The target was a methylated-DNA--[protein]-cysteine S-methyltransferase from Candidatus Altarchaeota.

Target sequence: MALESDLARYYNGRVVDFSGYELDLTYSTGFQKMVWRVVRKIPYGKTLTYREVAEALGMPKAARAVGNALNENPTPILIPCHRVVGSRDIGGFRGGSALKKRLLKLEGVL

Starting nanobody, numbered sequentially along its chain: QVQLVESGGGLVQVGGSLRLSCVVSGSASILLILGWYRQAPGKRREMVADIFLAGATIYAGSVKGRFTISRDNAKKTSYLQMNNVKPEDTGVYYCRLEEGDDYWGQGTQVTVSS

Backbone model:
Amino acid sequence: MALESDLARYYNGRVVDFSGYELDLTYSTGFQKMVWRVVRKIPYGKTLTYREVAEALGMPKAARAVGNALNENPTPILIPCHRVVGSRDIGGFRGGSALKKRLLKLEGVL
Amino acid sequence: QVQLVESGGGLVQVGGSLRLSCVVSGSASILLILGWYRQAPGKRREMVADIFLAGATIYAGSVKGRFTISRDNAKKTSYLQMNNVKPEDTGVYYCRLEEGDDYWGQGTQVTVSS
């Protein structure tokens, strides 16, 4: 199934597993790559907090650095940074909080 | 160079148990995410379980409650304890290491017979 078709299915509310698509991360730092590996494991309709991602990295004090890495996400949806939220709110998002809320609603989280 | 070697595959009766092991050797690595995947004939490879460096785990719905992934960081080893196995668990089981790069083992056959 081509990526464009899977994206169309996703935006129509279907559960799509994007983990099979390889990403060209040539220009990404080692830390960014590790953050994205963790984040790509967050299932459709589930979330982790920034602190939980940092803990999964073995770097429990790195939540702010996790947030910075997620703001540099080159391929939203394929790296589902919208699934990473704050402990008290949904947190920030490169495309703005309204888009993040829409994606979370699409997945049945909100 | 990083190498992943699976062991413990074989024949197991429906309802039985089997334990798979995967040893990671090679360059110094933090072993961020150790995983087990499986592929049945004619099907695509699917995730079975992942375990993070800090111990958090993820399971496929079809194995939750029956399979347990664990890791021994000192031995650079992940384990998949397969309990109450079903015919649909038959396939080649691959271990995976994900960190900056992505590494796979060569696979070990698990066959569930009635």
């Amino acid at each position: 199934m081509a990526l464009e078709s899977d994206l169309a299915r996703y935006y129509n509310g279907r559960v799509v597993d994007f983990s099979g698509y390889e990403l060209d991360l040539t220009y990404s730092t080692g830390f960014q790559k590790m953050v994205w590996r963790v984040v790509r494991k967050i299932p459709y309709g589930k979330t982790l907090t920034y602190r939980e991602v940092a803990e999964a990295l073995g770097m429990p004090k790195a939540a702010r650095a996790v947030g910075n890495a997620l703001n540099e996400n080159p391929t939203p949806i394929l790296i589902p940074c919208h699934r990473v939220v704050g402990s008290r709110d949904i947190g920030g998002f490169r495309g703005g909080s309204a888009l993040k809320k829409r994606l979370l609603k699409l997945e049945g989280v909100l | 160079q990083v190498q992943l070697v699976e062991s413990g595959g074989g024949l197991v009766q429906v309802g039985g148990s089997l334990r798979l092991s995967c040893v990671v050797s090679g360059s110094a690595s933090i072993l961020l995410i150790l995983g087990w995947y499986r592929q049945a004939p004619g099907k695509r490879r699917e995730m079975v379980a992942d375990i993070f460096l800090a111990g958090a785990t993820i399971y496929a719905g079809s194995v939750k409650g029956r399979f347990t992934i664990s890791r021994d960081n000192a031995k650079k080893t992940s384990y998949l304890q397969m309990n109450n196995v079903k015919p649909e668990d038959t396939g080649v089981y691959y271990c995976r290491l994900e960190e900056g790069d992505d590494y796979w083992g060569q696979g070990t056959q698990v066959t569930v017979s009635s």

All structures were computed, and every binding change reflects a model's assessment of the interface rather than a measurement.

## Variant 1: E99S+G100L

Both swaps fell in the binder's CDR3. Glu99 only grazed the target's Met34 and Arg37, while Gly100 made a backbone hydrogen bond to Arg37. For E99S+G100L, predicted binding to the target was higher, and this variant became the parent sequence.

Ser99 now made the backbone bond, and Leu100 rested against the target's helical Gly30 and Met34. The binder's Ile33 lost contact with target Val38, and its Asp102 lost both packing and a salt bridge with target Arg37. A glycine leaves an open patch on a helix, and covering it with leucine may have outweighed those losses, though neither swap was tested alone.

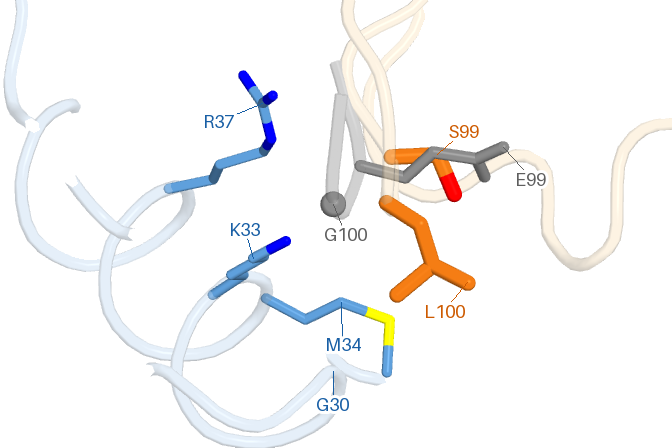
E99S+G100L near target Gly30, Lys33, Met34 and Arg37, with old side chains in gray, new ones in orange and target residues in blue. In every panel, a dashed line is a polar contact in that particular model; the description keeps to bonds found in a majority of the models.

## Variant 2: D50A+S99Q

Let's talk about D50A+S99Q. Asp50 in CDR2 lay against the target's Lys41 and formed a salt bridge with it, while Ser99 held the backbone bond to target Arg37. The pair was predicted to hurt binding and was dropped.

Gln99 kept the bond, but Ala50 made no lasting contact. The binder's Ile33 regained target Val38, while its Ile30 and Leu32 lost target Met34 and Val38, respectively. Depriving Lys41 of an acidic partner was the likeliest cost.

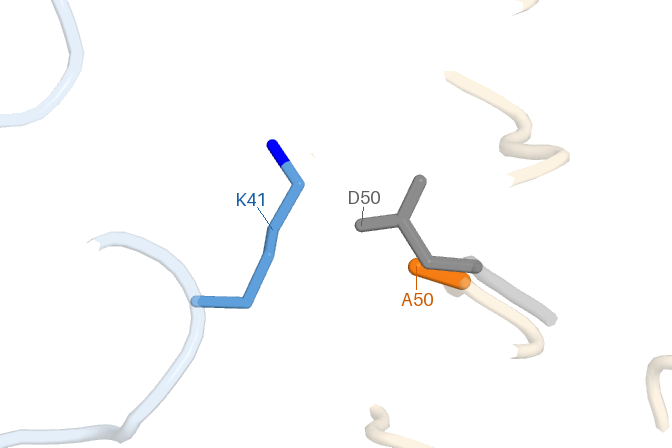
D50A beside target Lys41.

## Variant 3: L100S+D101I

In CDR3, Leu100 covered the target's Gly30 and Met34, and Asp101 just brushed its Arg37. Compared with the parent sequence, L100S+D101I produced looser predicted binding.

Ser100 reached Gly30 but not Met34, and Ile101 remained peripheral. The binder's Asp102 recovered its packing and salt bridge with Arg37, yet that was not enough. A small polar side chain was probably a poor substitute for leucine against the nonpolar methionine.

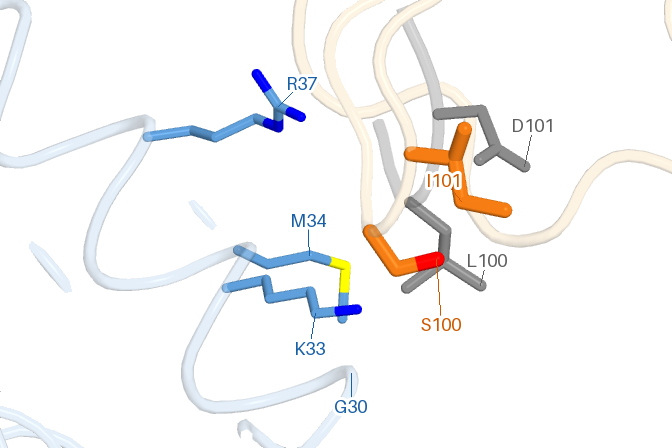
L100S+D101I with target Gly30, Lys33, Met34 and Arg37.

## Variant 4: A56R+L100I

The binder's Ala56, in CDR2, had no stable contact, while its Leu100 sat on the target's Gly30 and Met34. Predicted affinity for the A56R+L100I variant went up, making it the new parent sequence.

Ile100 kept both contacts and added a backbone hydrogen bond to target Arg37. Arg56 came just within reach of the target's Leu48 and Glu52. Either the extra bond or a positive charge near that glutamate could have helped.

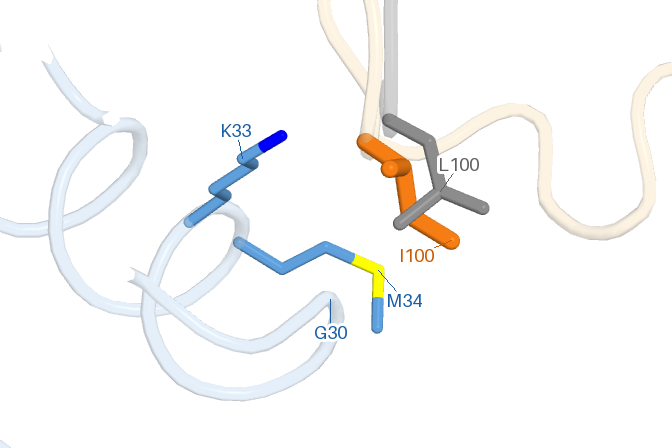
L100I against target Gly30, Lys33 and Met34.

## Variant 5: I58M+I100V

Ile58 in CDR2 leaned on the target's Lys41, and Ile100 combined packing against target Gly30 and Met34 with its backbone bond to Arg37. For I58M+I100V, predicted binding was about steady, and the parent sequence was retained.

Met58 and Val100 preserved all these contacts. Both positions seemed to allow some variation among moderately sized nonpolar side chains.

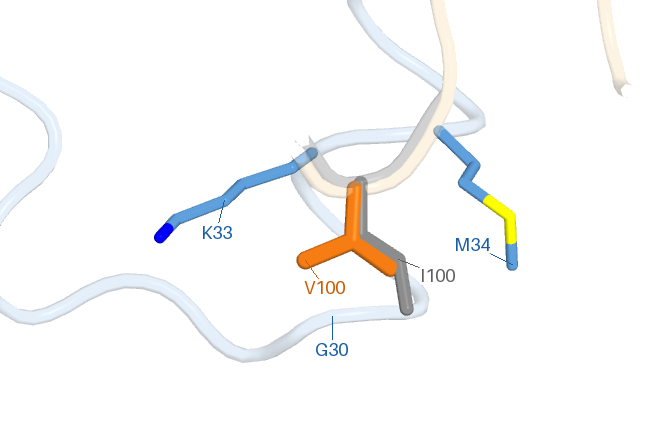
I100V beside target Gly30, Lys33 and Met34.

## Variant 6: I33V+A54V

Consider I33V+A54V. Ile33 in CDR1 lay against the target's Arg37 and Lys41, and Ala54 in CDR2 skimmed its Glu55. These swaps hurt predicted binding and were not kept.

Val54 gained contact with the target's Ala56, but Val33 no longer reached Arg37, and the binder's Leu32 came away from target Val38. Arginine and lysine have long hydrocarbon stems that offer nonpolar surface, and valine may have been too short to span both. Added bulk at binder position 54 could also have contributed.

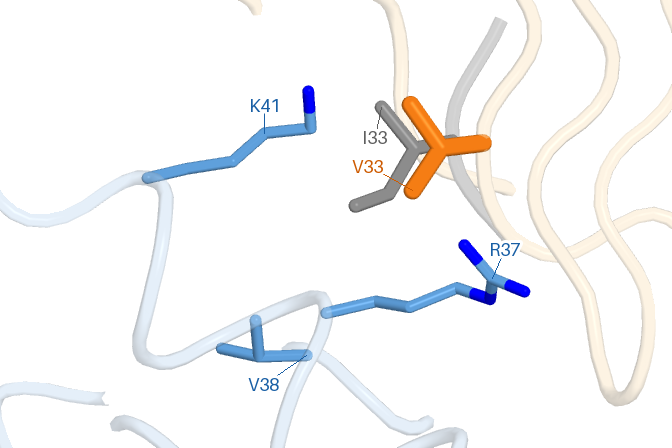
I33V facing target Arg37, Val38 and Lys41.

## Variant 7: R96I+S99G

Arg96 in CDR3 placed a positive charge close to the target's similarly charged Arg37 and Lys41, and Ser99 bonded to Arg37 through its backbone. Relative to the parent sequence, R96I+S99G gave much looser predicted binding.

Ile96 made no persistent contact, Gly99 kept the bond, and the binder's Asp102 gained a salt bridge to Arg37. The contacts did not explain the loss. Perhaps Arg96 organized the binder's nearby acidic residues, or glycine made the loop too flexible.

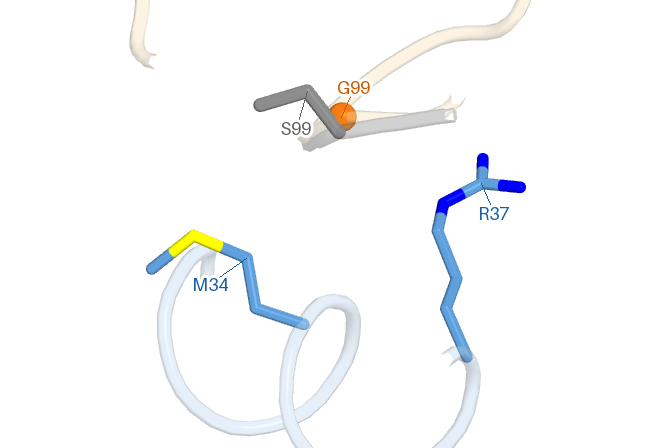
S99G near target Met34 and Arg37.

## Variant 8: I33W+D101A

The binder's Ile33 spanned the target's Arg37 and Lys41, while its Asp101 sat at the fringe of Arg37. Predicted affinity for the I33W+D101A variant fell sharply.

The model could not place this binder with confidence, so no new contacts could be read. Tryptophan may have been too large for the space against the helix, although an effect from losing Asp101 could not be excluded.

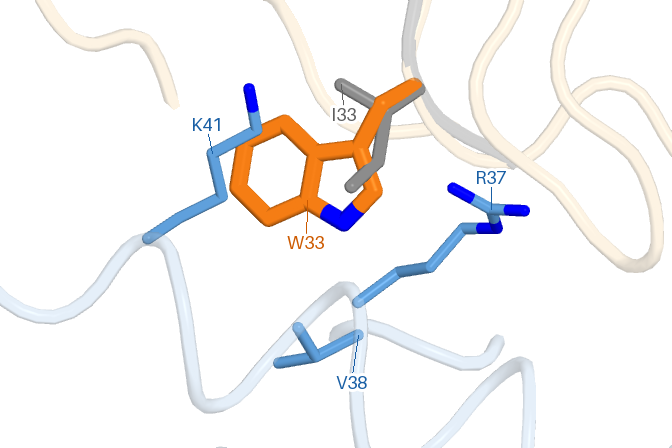
I33W laid onto the parent sequence's pose, with target Arg37, Val38 and Lys41.

## Variant 9: I30V+D101Y

Ile30 in CDR1 contacted the target's Met34, and Asp101 made only glancing contact with target Arg37. For I30V+D101Y, predicted binding was far lower.

No reliable binding arrangement emerged. Trimming isoleucine to valine is chemically mild, so replacing a small acid with an aromatic ring was the stronger suspect, possibly through a change in the shape of CDR3.

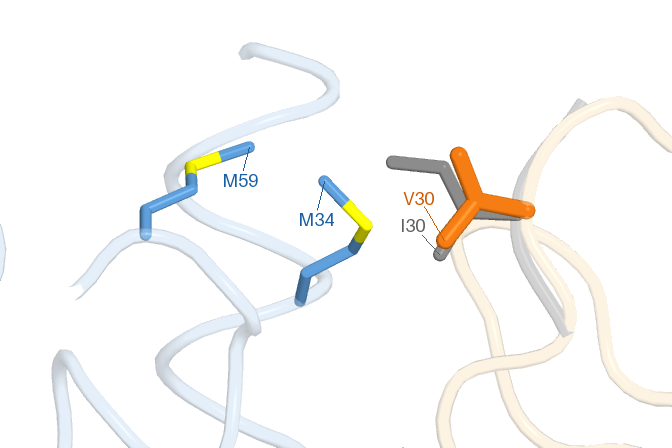
I30V overlaid on the parent sequence's pose, near target Met34 and Met59.

## Variant 10: R56Y+I100F

Let's talk about R56Y+I100F. The binder's Arg56 hovered by the target's Leu48 and Glu52, and its Ile100 covered target Gly30 and Met34 while bonding to Arg37. The combination was predicted to hurt binding badly.

Phe100 kept the same contacts, Tyr56 grazed only Leu48, and the binder's Leu32 lost target Val38. The rigid phenyl ring may have nudged the binder out of position, and tyrosine offered no charge to complement Glu52.

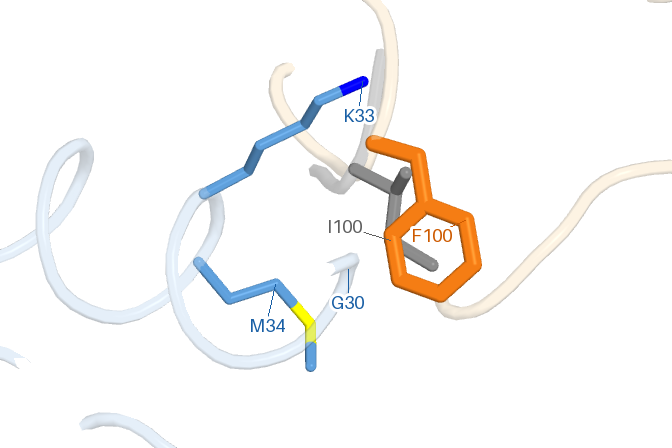
I100F against target Gly30, Lys33 and Met34.

## Variant 11: E98L+I100F

Glu98 in CDR3 rested against the target's Arg37 and formed a salt bridge with its Lys41. Ile100 occupied the patch at target Gly30 and Met34. E98L+I100F in the binder produced far looser predicted binding than the parent sequence.

The modelled position was too uncertain to assign contacts. Leucine removed an acid from beside two positive target residues, a plausible penalty. However, Phe100 had already appeared in one large loss, so the Glu98 swap could not be singled out.

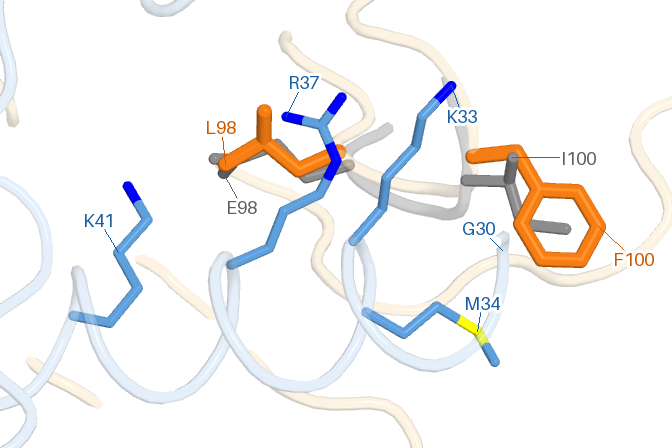
E98L+I100F with target Gly30, Lys33, Met34, Arg37 and Lys41.

## Variant 12: R56Y+S99D

Arg56 in the binder lightly touched the target's Leu48 and Glu52, while Ser99 supplied a backbone bond to target Arg37. Predicted affinity for the R56Y+S99D variant went down.

Asp99 kept the bond but gained no salt bridge. Tyr56 had no consistent contact, and the binder's Leu32 again lost target Val38. Both Tyr56 variants had now fared poorly, hinting that the arginine mattered. The milder loss here also suggested that Phe100 had added a cost of its own in variant 10.

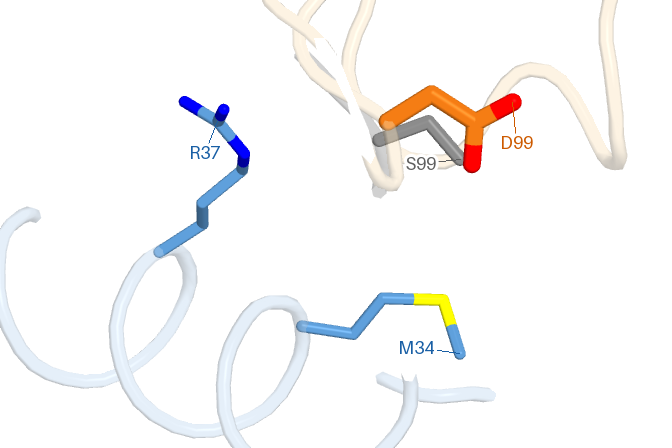
S99D near target Met34 and Arg37.

## Variant 13: F52R+D101T

Phe52 in CDR2 nestled among the target's Val38, Lys41 and Ala56, while Asp101 had only marginal contact with target Arg37. For F52R+D101T, predicted binding was much lower.

The complex had no dependable modelled arrangement. Arginine would put a positive charge into a largely nonpolar site beside Lys41, which probably suited it poorly. Asp101 had changed too, so the cause remained uncertain.

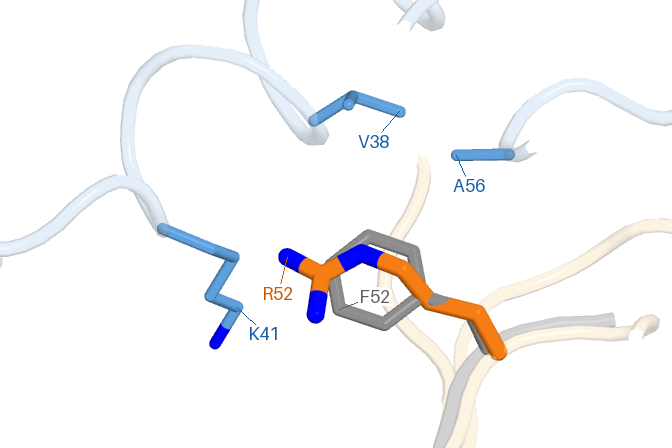
F52R superimposed on the parent sequence's pose, with target Val38, Lys41 and Ala56.

## Variant 14: L53I+I100L

Now take L53I+I100L. Leu53 in CDR2 skirted the target's Ala56, Leu57 and Gly58, and Ile100 contacted target Gly30, Met34 and Arg37. These swaps left predicted binding essentially unchanged, so the parent sequence stood.

Ile53 settled against Leu57, while Leu100 kept its packing but lost the backbone bond to Arg37. A gain and a loss may have cancelled. Alternatively, that bond mattered little, which would point toward Arg56 as the useful swap in variant 4.

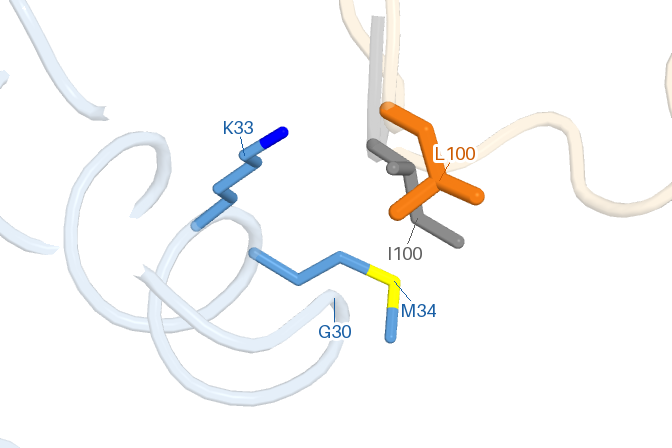
I100L beside target Gly30, Lys33 and Met34.

## Variant 15: A54G+I58L

In CDR2, Ala54 just reached the target's Glu55, and Ile58 lay along its Lys41. Compared with the parent sequence, A54G+I58L produced tighter predicted binding, and both swaps were carried forward.

Gly54 formed a backbone-to-backbone hydrogen bond with the target's Ala56, and the binder's Leu53 now packed against target Leu57 and Gly58. Leu58 kept the Lys41 contact. Glycine's small size and conformational freedom probably let the loop approach the end of the target helix. That would also fit the loss seen with the bulkier Val54, though neither swap was isolated.

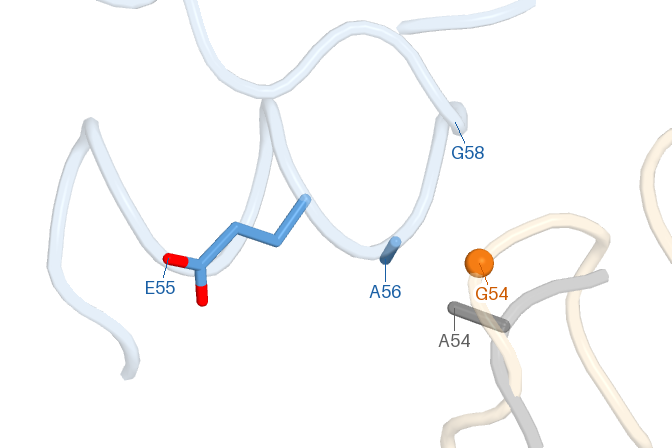
A54G near target Glu55, Ala56 and Gly58.

## Variant 16: F52L+R96G

The binder's Phe52 filled the space among target Val38, Lys41 and Ala56, and its Arg96 stood near the positive charges of target Arg37 and Lys41. Predicted affinity for the F52L+R96G variant dropped steeply.

The model settled on no trustworthy pose. Leucine may have underfilled the aromatic ring's site, and glycine may have removed support from the base of CDR3. For a second time, a variant relieving the apparent repulsion at Arg96 had fared badly.

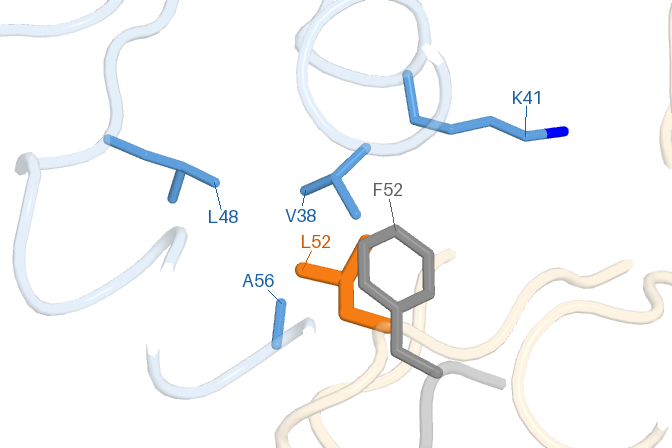
F52L placed on the parent sequence's pose, with target Val38, Lys41, Leu48 and Ala56.

## Variant 17: L32F+E98K

Leu32 in CDR1 sat in a hydrophobic cluster with the target's Met34, Val38 and Leu57, while Glu98 paired with target Lys41. For L32F+E98K, predicted binding was far lower.

The binder's placement was again unresolved. Lys98 would turn attraction to Lys41 into repulsion, and Phe32 may have crowded the cluster. Either could have accounted for the loss.

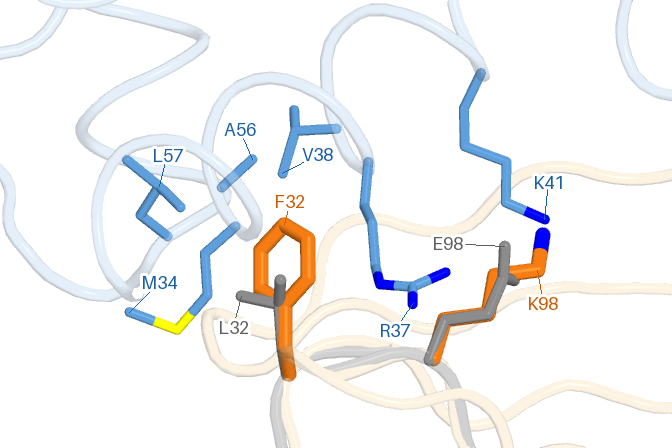
L32F+E98K laid onto the parent sequence's pose, with target Met34, Arg37, Val38, Lys41, Ala56 and Leu57.

## Variant 18: I30V+I100L

Let's turn to I30V+I100L. The binder's Ile30 and Ile100 both touched the target's Met34, and Ile100 also covered target Gly30 and bonded to Arg37. The pair made no appreciable difference to predicted binding and was not adopted.

Val30 retained Met34, whereas Leu100 kept only Gly30. The binder's Glu98 gained a salt bridge to Arg37, perhaps compensating. Since Val30 was tolerated here, Tyr101 became the likelier cause of the loss in variant 9.

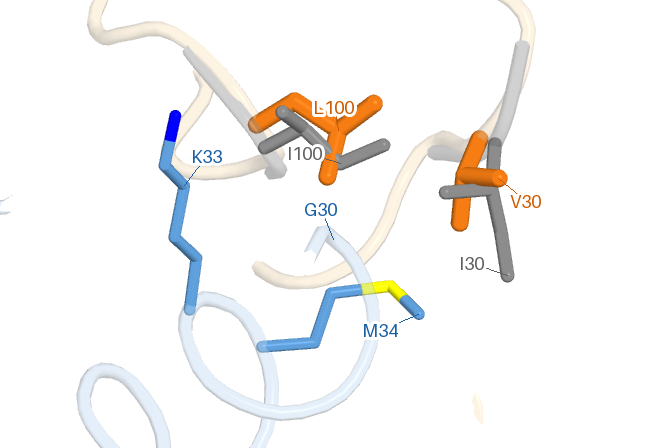
I30V+I100L with target Gly30, Lys33 and Met34.

## Variant 19: I33D+D101Q

Ile33 in the binder covered the target's Arg37 and Lys41, and Asp101 lay at the edge of Arg37. Relative to the parent sequence, I33D+D101Q produced much looser predicted binding.

No convincing pose was found. An acid might seem to suit two basic neighbors, but this position probably needed nonpolar packing against their stems. Every variant replacing Asp101 had also lost ground, always alongside another swap, so a role for it in shaping CDR3 remained possible.

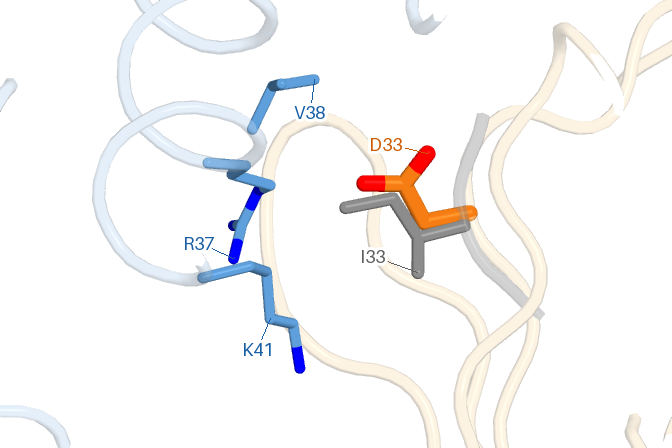
I33D overlaid on the parent sequence's pose, facing target Arg37, Val38 and Lys41.

## What this target wanted

The best design was variant 15, which differed from the start by A54G+A56R+I58L+E99S+G100I. Its predicted binding was far better than that of the starting nanobody, and its interface was modelled with confidence.

Final sequence: QVQLVESGGGLVQVGGSLRLSCVVSGSASILLILGWYRQAPGKRREMVADIFLGGRTLYAGSVKGRFTISRDNAKKTSYLQMNNVKPEDTGVYYCRLESIDDYWGQGTQVTVSS

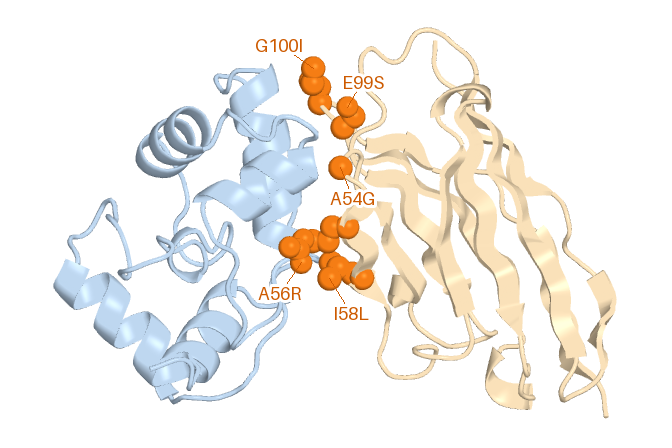
The final complex, with the target in pale blue, the binder in pale orange and side chains that differ from the start as orange spheres.

The predictions favored nonpolar coverage of the target's helical face, with close attention to size. Binder position 100 did well with isoleucine, leucine or valine over target Gly30 and Met34. The binder's Ile30, for which valine could substitute, also met Met34, and its Leu32 joined target Met34, Val38 and Leu57. Ile33 spanned target Arg37 and Lys41, while the ring of Phe52 sat among target Val38, Lys41 and Ala56.

Polar contacts centered on the target's two basic residues. Lys41 received salt bridges from the binder's Asp50 and Glu98, a hydrogen bond from its framework Tyr37, and packing from an aliphatic residue at position 58. Arg37 bonded to the binder's backbone at positions 99 and 100. In CDR2, the predictions favored Gly54 against the backbone of target Ala56, Leu53 against target Leu57 and Gly58, and Arg56, which formed a salt bridge with target Glu52 in the final model.

The predictions argued against removing the acids around target Lys41, placing serine or phenylalanine at binder position 100, enlarging Leu32, or changing the size or polarity of Ile33 and Phe52. They also favored leaving the binder's Arg96 and Asp101 alone, despite their unpromising contacts. Because every swap came paired with another, these preferences for individual positions remained inferences.